# Reading a paratope on methylmalonyl-CoA epimerase, one substitution at a time

The surface in play here is one face of a short helix on methylmalonyl-CoA epimerase (a Bacteroidota/Chlorobiota protein), plus the loop after it and the edges of nearby strands. The binder is an antibody Fv. Nobody has tested any of this at the bench: the structures and the outcomes are all computed predictions.

Target sequence: MHRINHIGVAVRSLGTSADLFARLFGAPPAHTEHVEEQRADIAFFPVGGSSVELIESTAPDSAIAKFIAKRGEGIHHICLEVSDIDGEIARLKGLGFVFVNDVPGDGGHGMRVAFLHPSSTNGVLVELCEPMSGAAVP

Starting design, VH and VL: VH: QVQLVQSGAEVKKPGSSVKVSCKTSGGTFSPYPVNWVRQAPGQGPEWMGRVIPRHDEINYAQKFQGRITITADKSTSTAYMELSSLTSEDTAIYYCARGKGIVGGFSFEYWGQGTLVTVSS VL: QSVLTQPPSASGTPGQRVTISCSGSSSNIGLQYPNWYQHLPGTAPKLLMSSWGERPSGVPARFSGSKSGTSASLAISGLRSEDEADYYCASLEDNLNTLVFGGGTKLTVL

Modelled complex:
Amino acid sequence: MHRINHIGVAVRSLGTSADLFARLFGAPPAHTEHVEEQRADIAFFPVGGSSVELIESTAPDSAIAKFIAKRGEGIHHICLEVSDIDGEIARLKGLGFVFVNDVPGDGGHGMRVAFLHPSSTNGVLVELCEPMSGAAVP
Amino acid sequence: QVQLVQSGAEVKKPGSSVKVSCKTSGGTFSPYPVNWVRQAPGQGPEWMGRVIPRHDEINYAQKFQGRITITADKSTSTAYMELSSLTSEDTAIYYCARGKGIVGGFSFEYWGQGTLVTVSS
Amino acid sequence: QSVLTQPPSASGTPGQRVTISCSGSSSNIGLQYPNWYQHLPGTAPKLLMSSWGERPSGVPARFSGSKSGTSASLAISGLRSEDEADYYCASLEDNLNTLVFGGGTKLTVL
Repeated sequence: MHRINHIGVAVRSLGTSADLFARLFGAPPAHTEHVEEQRADIAFFPVGGSSVELIESTAPDSAIAKFIAKRGEGIHHICLEVSDIDGEIARLKGLGFVFVNDVPGDGGHGMRVAFLHPSSTNGVLVELCEPMSGAAVP
Repeated sequence: QVQLVQSGAEVKKPGSSVKVSCKTSGGTFSPYPVNWVRQAPGQGPEWMGRVIPRHDEINYAQKFQGRITITADKSTSTAYMELSSLTSEDTAIYYCARGKGIVGGFSFEYWGQGTLVTVSS
Repeated sequence: QSVLTQPPSASGTPGQRVTISCSGSSSNIGLQYPNWYQHLPGTAPKLLMSSWGERPSGVPARFSGSKSGTSASLAISGLRSEDEADYYCASLEDNLNTLVFGGGTKLTVL
């Protein structure tokens, strides 16, 4: 693990929460985008080379919507940047960690991603991301 | 190009209600807060309230609480503002407005053309 | 009475720099920049400056906003006759759900 790439924060409404977090960080988000694969709208707040991502669901049955329904608004996941995601998956599986998906998927922005199942991480959803060669941090 | 198109001017009697519509065209509707602002003659604008259609999340200015109802119909991309118990002091141009993006939704780049509501006996 | 206080009028001659003030409180302007709107009679208001001091696309660079403490200013450099209009500041309150406006400033270009 090299660093925290981002922390994903589940929110009910970007229209309200983005103003709150802009006051917290002293700046508006660097950008917003729609991510169809996650059925979500995301606002990105860069913090010291990492990012805080506010995530609003665009569908009533998305993973973010289900998280909020069960737990309320809050930290949804932590994303850890790795240099060799296939090697890290193999290493972590050998230590007994459970994966939601152990074949890396497209995480956007030139990232390959995989998720650990929270059952093996004290209820914390952990994402691994690998930047492709030449990809910039978001 | 996003456009906000409002219903036409209305003349109302004191004690009645008015319902103004605001249709969004040229873009998506549901994630964007739709705000209502009015301006009476010789006065500055007043923010009345807003709705976020995706969540039916609604906030009203305290001045209008109890006589304002704001709704949204996602199937027609239309927001509505209804003001009841009208007096002559409610004579104003009523605007709907929204921001360019979901973030910064109180920085209104898009405005409706305005709806004149005249309250007279 | 408006929550945000503006001078009721301002004036200048073409080519000059004019500033329009907006005084608020720790519960609004003290937290972030106000919005600025230009309003010409018979038209909808036009956003000149966003809540973080940014100009929307299509707004000339001669419009700028500044903020100090609980007060803000709109500056218009290189004043032009078409700048004659009403100008309003607006700010998001600390509850993040309430927008308040200034009473407006009528700018006359002499």

Numbering runs sequentially along each chain, not by an antibody scheme.

In the starting model, VH covered the start of the target's helix (Leu14 to Ala18) and the strand residues Thr32, Asp41 and Glu56. VH Arg54 formed salt bridges with target Asp41 and Glu56, while VH Ile102 and Val103 lay on more nonpolar ground. VL gathered around target Arg23, with VL Trp52 resting on Ala22 and the Gly26 to Pro28 loop. Below, "the parent" is always the best design so far.

## VH CDR2, beside Asp41 and Glu56

Step 1 was VH Arg50Thr/Arg54Ile. The pair was predicted to leave the binder's hold on the target much looser than the parent's, so the parent stayed. Arg50 had hydrogen-bonded to target Thr16, and Arg54 had paired with Asp41 and Glu56 while resting on Thr58. The model found no dependable placement for the new version. Isoleucine can't answer two acidic residues, which probably mattered, though the pair doesn't separate the two positions.

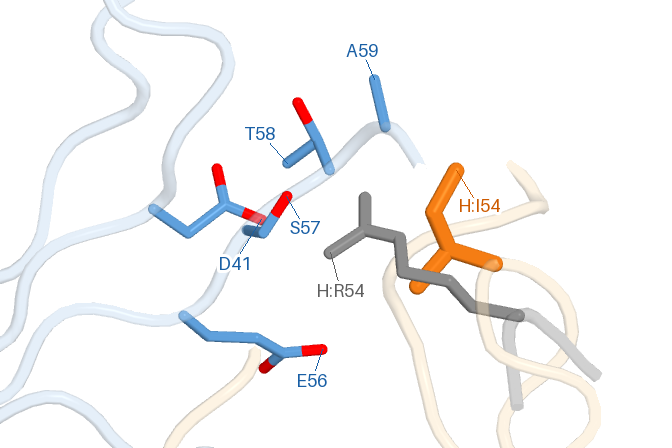
VH Arg54Ile near target Asp41, Glu56 and Thr58, with the old side chain in gray, the new one in orange and the target's residues in blue. The close-ups each come from a single predicted structure, whose polar contacts are dashed; only those that persist from model to model count as bonds in the text.

Step 2 was VH Arg54Trp on its own. Swapping in Trp was predicted to make a much weaker binder of the target, and the parent was kept. Again the complex had no settled arrangement, so there are no new contacts to read. Tryptophan brings plenty of surface but no positive charge, so the likely loss is the pairing with Asp41 and Glu56.

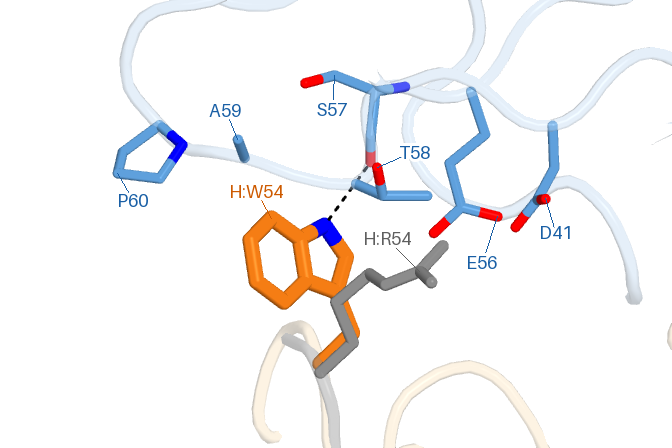
VH Arg54Trp near target Asp41, Glu56, Thr58 and Pro60.

Step 3 joined VH His55Glu to VL Leu31Asp. Variant against parent, predicted binding: a large advantage to the parent, which remained in place. VH His55 had hydrogen-bonded to target Glu56 and to the backbone of Arg12, and VL Leu31 had sat against Arg23. No reliable pose came back. A glutamate facing Glu56 would put like charges together, a plausible cost, but the role of Leu31Asp can't be isolated.

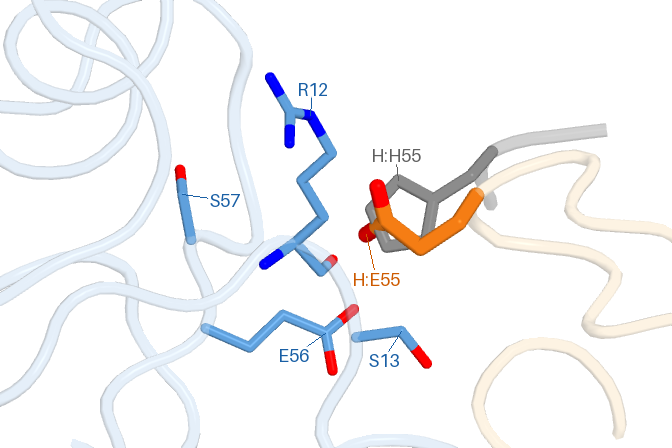
VH His55Glu near target Arg12, Ser13 and Glu56.

## VL loops around Arg23

Step 4 was VL Gln32Ile/Glu93Asp. Versus the parent, this variant was probably much the weaker binder, by prediction, and it was dropped. Gln32 had hydrogen-bonded to target Arg23 through its side chain, and Glu93 had reached the same arginine through its backbone. The variant's pose was too uncertain to show what replaced them. Isoleucine can't make the Gln32 hydrogen bond, which may account for part of the loss.

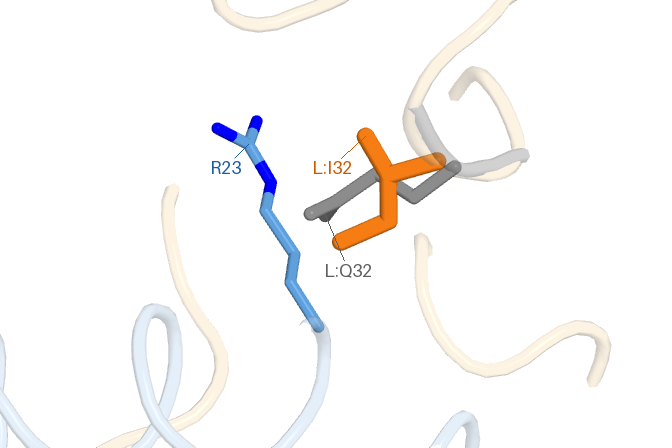
VL Gln32Ile near target Arg23, with the variant laid onto the earlier design's pose.

## VH CDR3, over the helix and Pro29

Step 5 paired VH Val103His with VL Asn97Tyr. Predicted outcome: about the same affinity, so the parent was not replaced. Val103 had touched target Ala18, Pro29 and Thr32; His103 kept the last two. VL residue 97 had no steady contact before or after, and VL Leu92 lost its contact with Asp19. These small losses apparently counted for little.

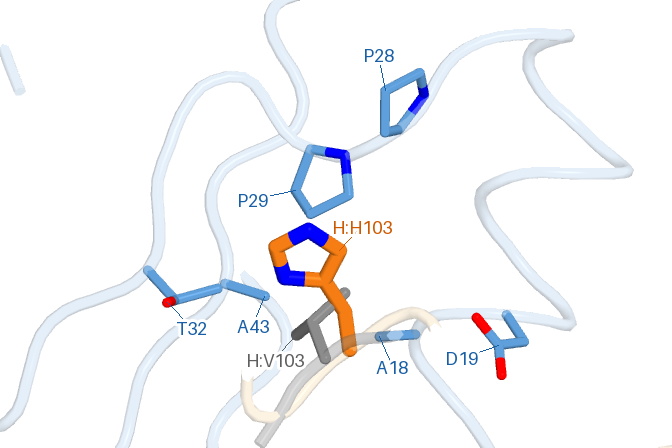
VH Val103His near target Ala18, Pro29 and Thr32.

Step 6 tried VH Val103Thr alone. It was predicted to leave the binder's hold on the target tighter than the parent's, and it became the new parent. Thr103 still touched target Ala18 and Pro29 but gave up Thr32. A list of contacts that only got shorter doesn't explain the gain.

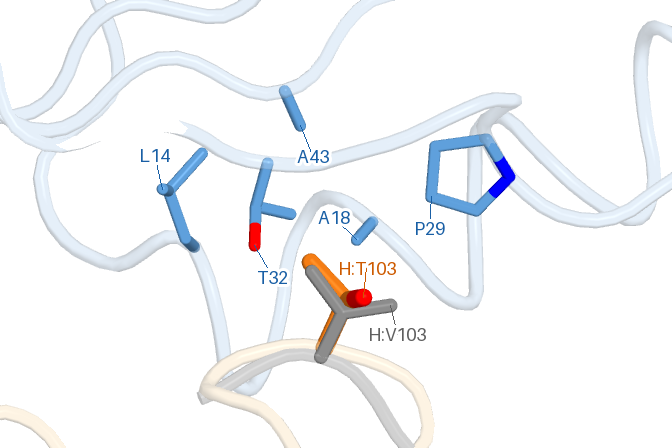
VH Val103Thr near target Leu14, Ala18, Pro29 and Thr32.

Step 7 added VH Gly99Arg/Ile102Phe. Swapping in both was predicted to make a stronger binder of the target, and the pair was carried forward. Gly99 had made no steady contact, whereas Arg99 formed a salt bridge with target Asp19. Ile102 had touched Leu14 and Asp41; Phe102 spread over Leu14, Gly15, Ala18 and Thr32. VH Pro33 also came to rest on Gly15, while Thr103 let go of Ala18 and Pro29. An added opposite charge and a larger nonpolar surface both suit this patch, but their shares of the gain are unknown.

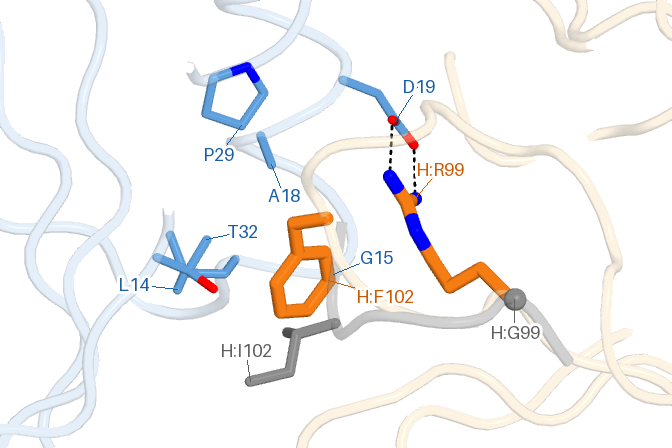
VH Gly99Arg and Ile102Phe near target Leu14, Gly15, Ala18 and Asp19, with the old binder laid onto the new pose.

## Both CDR3 loops, from Asp19 to Asp41

Step 8 was VL Leu92Gly. Variant against parent, predicted binding: a large advantage to the parent, which was retained. Leu92 had rested on target Asp19 and hydrogen-bonded to Arg23 through its backbone; Gly92 held neither. VL Gln32 lost its bond to Arg23 too, and VH Phe102 slid off Gly15 and Ala18 towards Asp41. Glycine has no side chain to fill leucine's place, which probably loosened this corner.

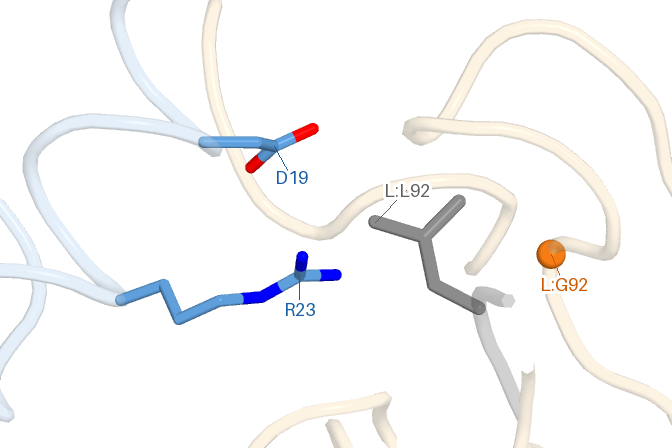
VL Leu92Gly near target Asp19 and Arg23.

Step 9 combined VH Arg54Tyr with VL Leu96Trp. Versus the parent, the variant was probably far weaker, according to the model, and went no further. Arg54 still held target Asp41 and Glu56 in the parent, and Leu96 touched Asp19, Leu20 and Arg23. No trustworthy pose emerged. Tyrosine lacks arginine's positive charge, a likely part of the problem; what Trp96 did remains open.

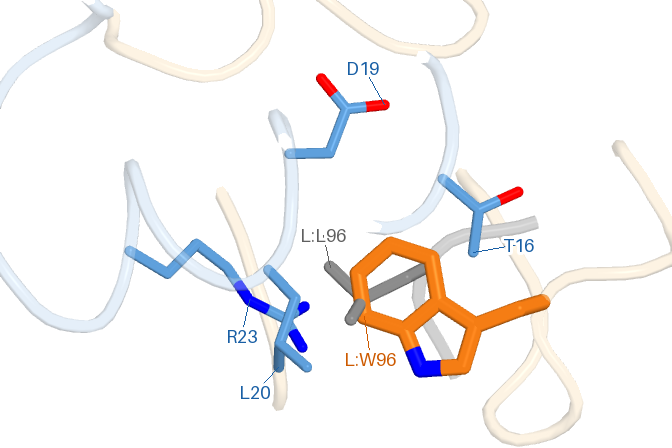
VL Leu96Trp near target Thr16, Asp19, Leu20 and Arg23.

Step 10 was VH Phe102Arg/Thr103Pro. Predicted outcome: a large loss of affinity, leaving the parent as it was. Arg102 gained a salt bridge with target Asp41, and Pro103 took up contacts with Leu14, Ala18 and Thr32 in place of Thr103's contact with His31. VH Gly105 also gained a backbone hydrogen bond to Asp19, but Pro33 left Gly15 and His55 left Ser13. Perhaps one new charge pair didn't repay the loss of Phe102's broad nonpolar contact.

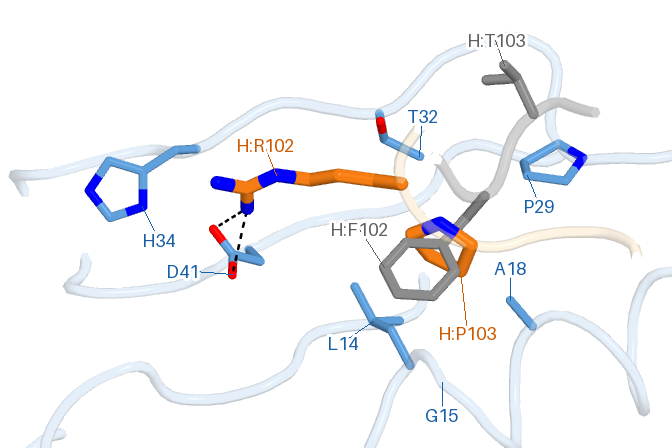
VH Phe102Arg and Thr103Pro near target Leu14, Ala18, Thr32 and Asp41.

Step 11 was VL Glu93Asn by itself. It was predicted to leave the hold on the target much looser than the parent's, and it was not adopted. The backbone hydrogen bond from residue 93 to target Arg23 vanished, as did the Arg23 contacts of VL Leu31 and Gln32. VH Arg99 and Thr103 picked up new contacts with Gly15 and Pro29. Losing so much around one arginine probably outweighed those.

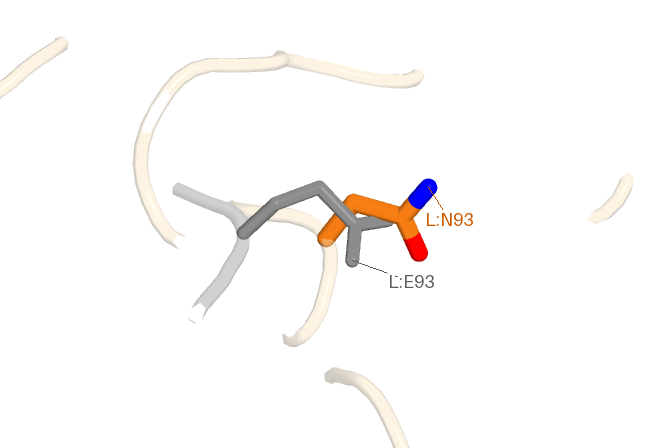
VL Glu93Asn, shown without target residues because none lies close enough to be drawn.

## VH CDR2 again, with its partners in CDR3

Step 12 was VH Arg50Asn. Swapping in Asn was predicted to give an equally good binder of the target, and the parent was kept. By this point Arg50 only grazed target Gly15 and Thr16, and Asn50 made no steady contact. There was little left to lose here, which fits the tie.

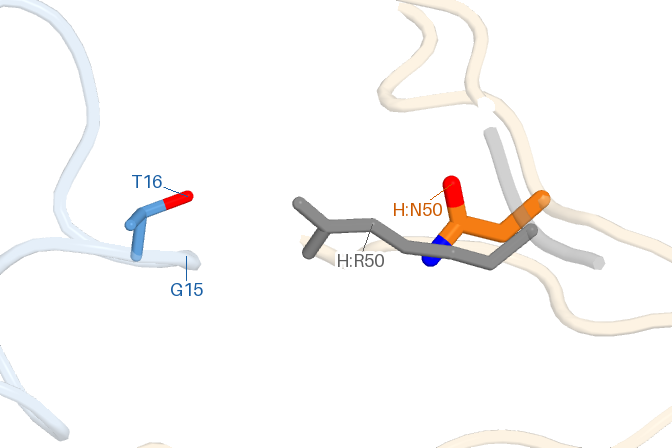
VH Arg50Asn near target Gly15 and Thr16.

Step 13 joined VH Ile52Val to VH Arg99Lys. Variant against parent, predicted binding: the parent was far ahead and stayed. Lys99 kept the salt bridge with target Asp19 and added contacts with Gly15, so charge alone doesn't explain the drop. Val52, a smaller side chain, lost Ile52's firm contact with Gly15. Phe102 also left Ala18, and VL Leu92 left Asp19. Which substitution did the damage is unresolved.

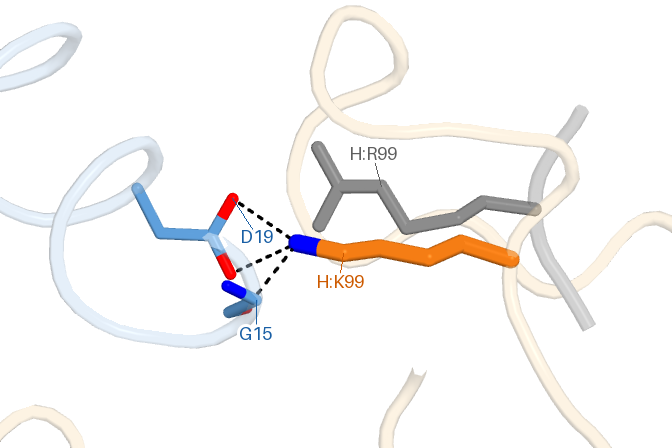
VH Arg99Lys near target Gly15 and Asp19.

Step 14 was VH Glu57Ile/VL Leu96Ile. Versus the parent, this variant was probably the stronger binder, by prediction, and it took over as parent. VH residue 57 merely brushed the target before and after. VL Ile96 kept target Leu20 and Arg23 but exchanged Asp19 for Thr16, and VH Ile52 gained Ser13. The altered contacts are modest and don't say which substitution helped.

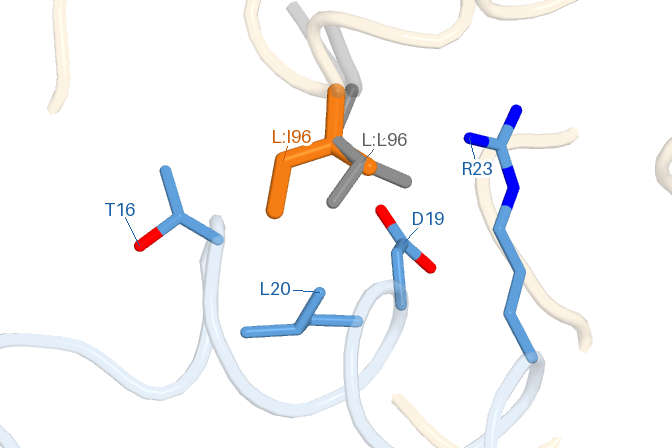
VL Leu96Ile near target Thr16, Asp19, Leu20 and Arg23.

Step 15 was VH Phe102Ile/VL Ile96Leu. Predicted outcome: a large loss of affinity, and the parent held its place. Ile102 touched target Leu14 and Asp41 but not Gly15 or Ala18, while VL Leu96 lost Thr16. VH Pro33 and Ile52 also lost contacts with Gly15 and Ser13. Isoleucine's smaller surface may be part of the reason, though two positions changed.

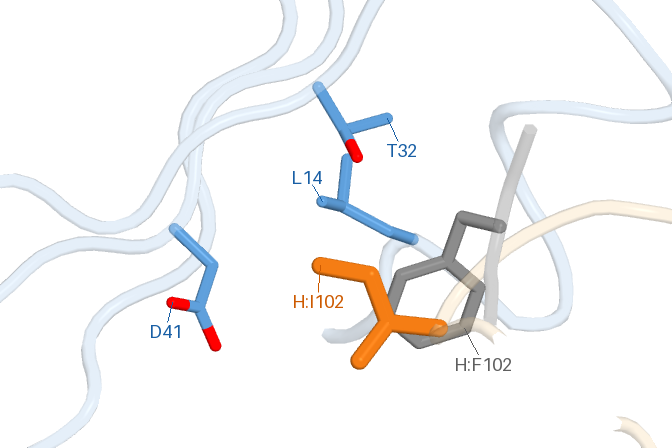
VH Phe102Ile near target Leu14, Thr32 and Asp41, with the old binder laid onto the new pose.

Step 16 was VH Arg54Asn/VL Ile96Leu. The pair was predicted to leave the hold much looser than the parent's, so it was not carried forward. Asn54 hydrogen-bonded to target Glu56 and the backbone of Ser57, but the salt bridges to Asp41 and Glu56 were gone. VL Leu96 swapped Thr16 for Asp19. Neutral asparagine probably couldn't replace the charge pairing, with Leu96 a possible contributor.

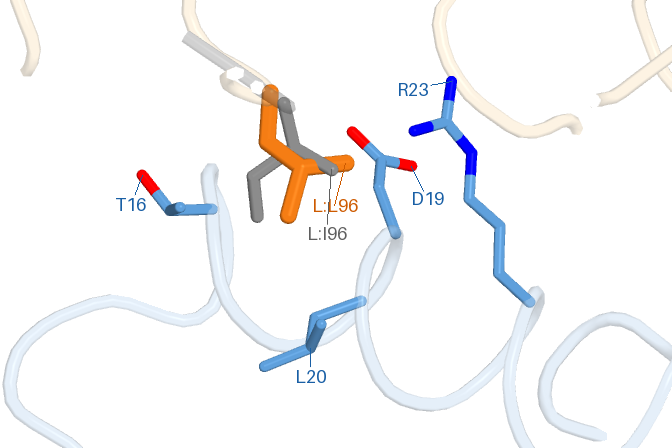
VL Ile96Leu near target Thr16, Asp19, Leu20 and Arg23.

The best design was therefore the parent from step 14, carrying VH Glu57Ile/Gly99Arg/Ile102Phe/Val103Thr and VL Leu96Ile. It was predicted to bind far more strongly than the starting design.

Final design, VH and VL: VH: QVQLVQSGAEVKKPGSSVKVSCKTSGGTFSPYPVNWVRQAPGQGPEWMGRVIPRHDIINYAQKFQGRITITADKSTSTAYMELSSLTSEDTAIYYCARRKGFTGGFSFEYWGQGTLVTVSS VL: QSVLTQPPSASGTPGQRVTISCSGSSSNIGLQYPNWYQHLPGTAPKLLMSSWGERPSGVPARFSGSKSGTSASLAISGLRSEDEADYYCASLEDNINTLVFGGGTKLTVL

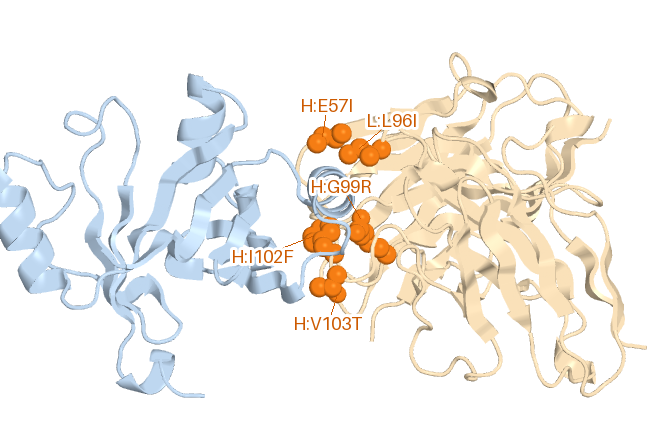
The whole final complex, with the target in pale blue, the binder in pale orange and the side chains that differ from the start as orange spheres.

## What this target wants from a binder

The predictions favor a positive charge at VH 54, facing target Asp41 and Glu56. Arginine was the only residue that held up there: Trp failed alone, and Ile, Tyr and Asn failed in pairs. VH 50, by contrast, looks tolerant, since Asn alone changed little.

Over Leu14, Gly15 and Ala18, the predictions favor a large nonpolar side chain at VH 102, with Phe ahead of Ile and Arg, though each comparison involved a second substitution. Thr at VH 103 was favored on its own, for reasons the contacts don't show. Arg at VH 99 suits Asp19, but its separate value is unproven.

On the VL side, target Arg23 is the anchor. Keep Leu92 and Glu93, since changing either alone was costly in the model, and treat Gln32 with care. Ile at VL 96 came with a gain, but only alongside another change. Above all, avoid removing the charge at VH 54 or disturbing the VL contacts around Arg23.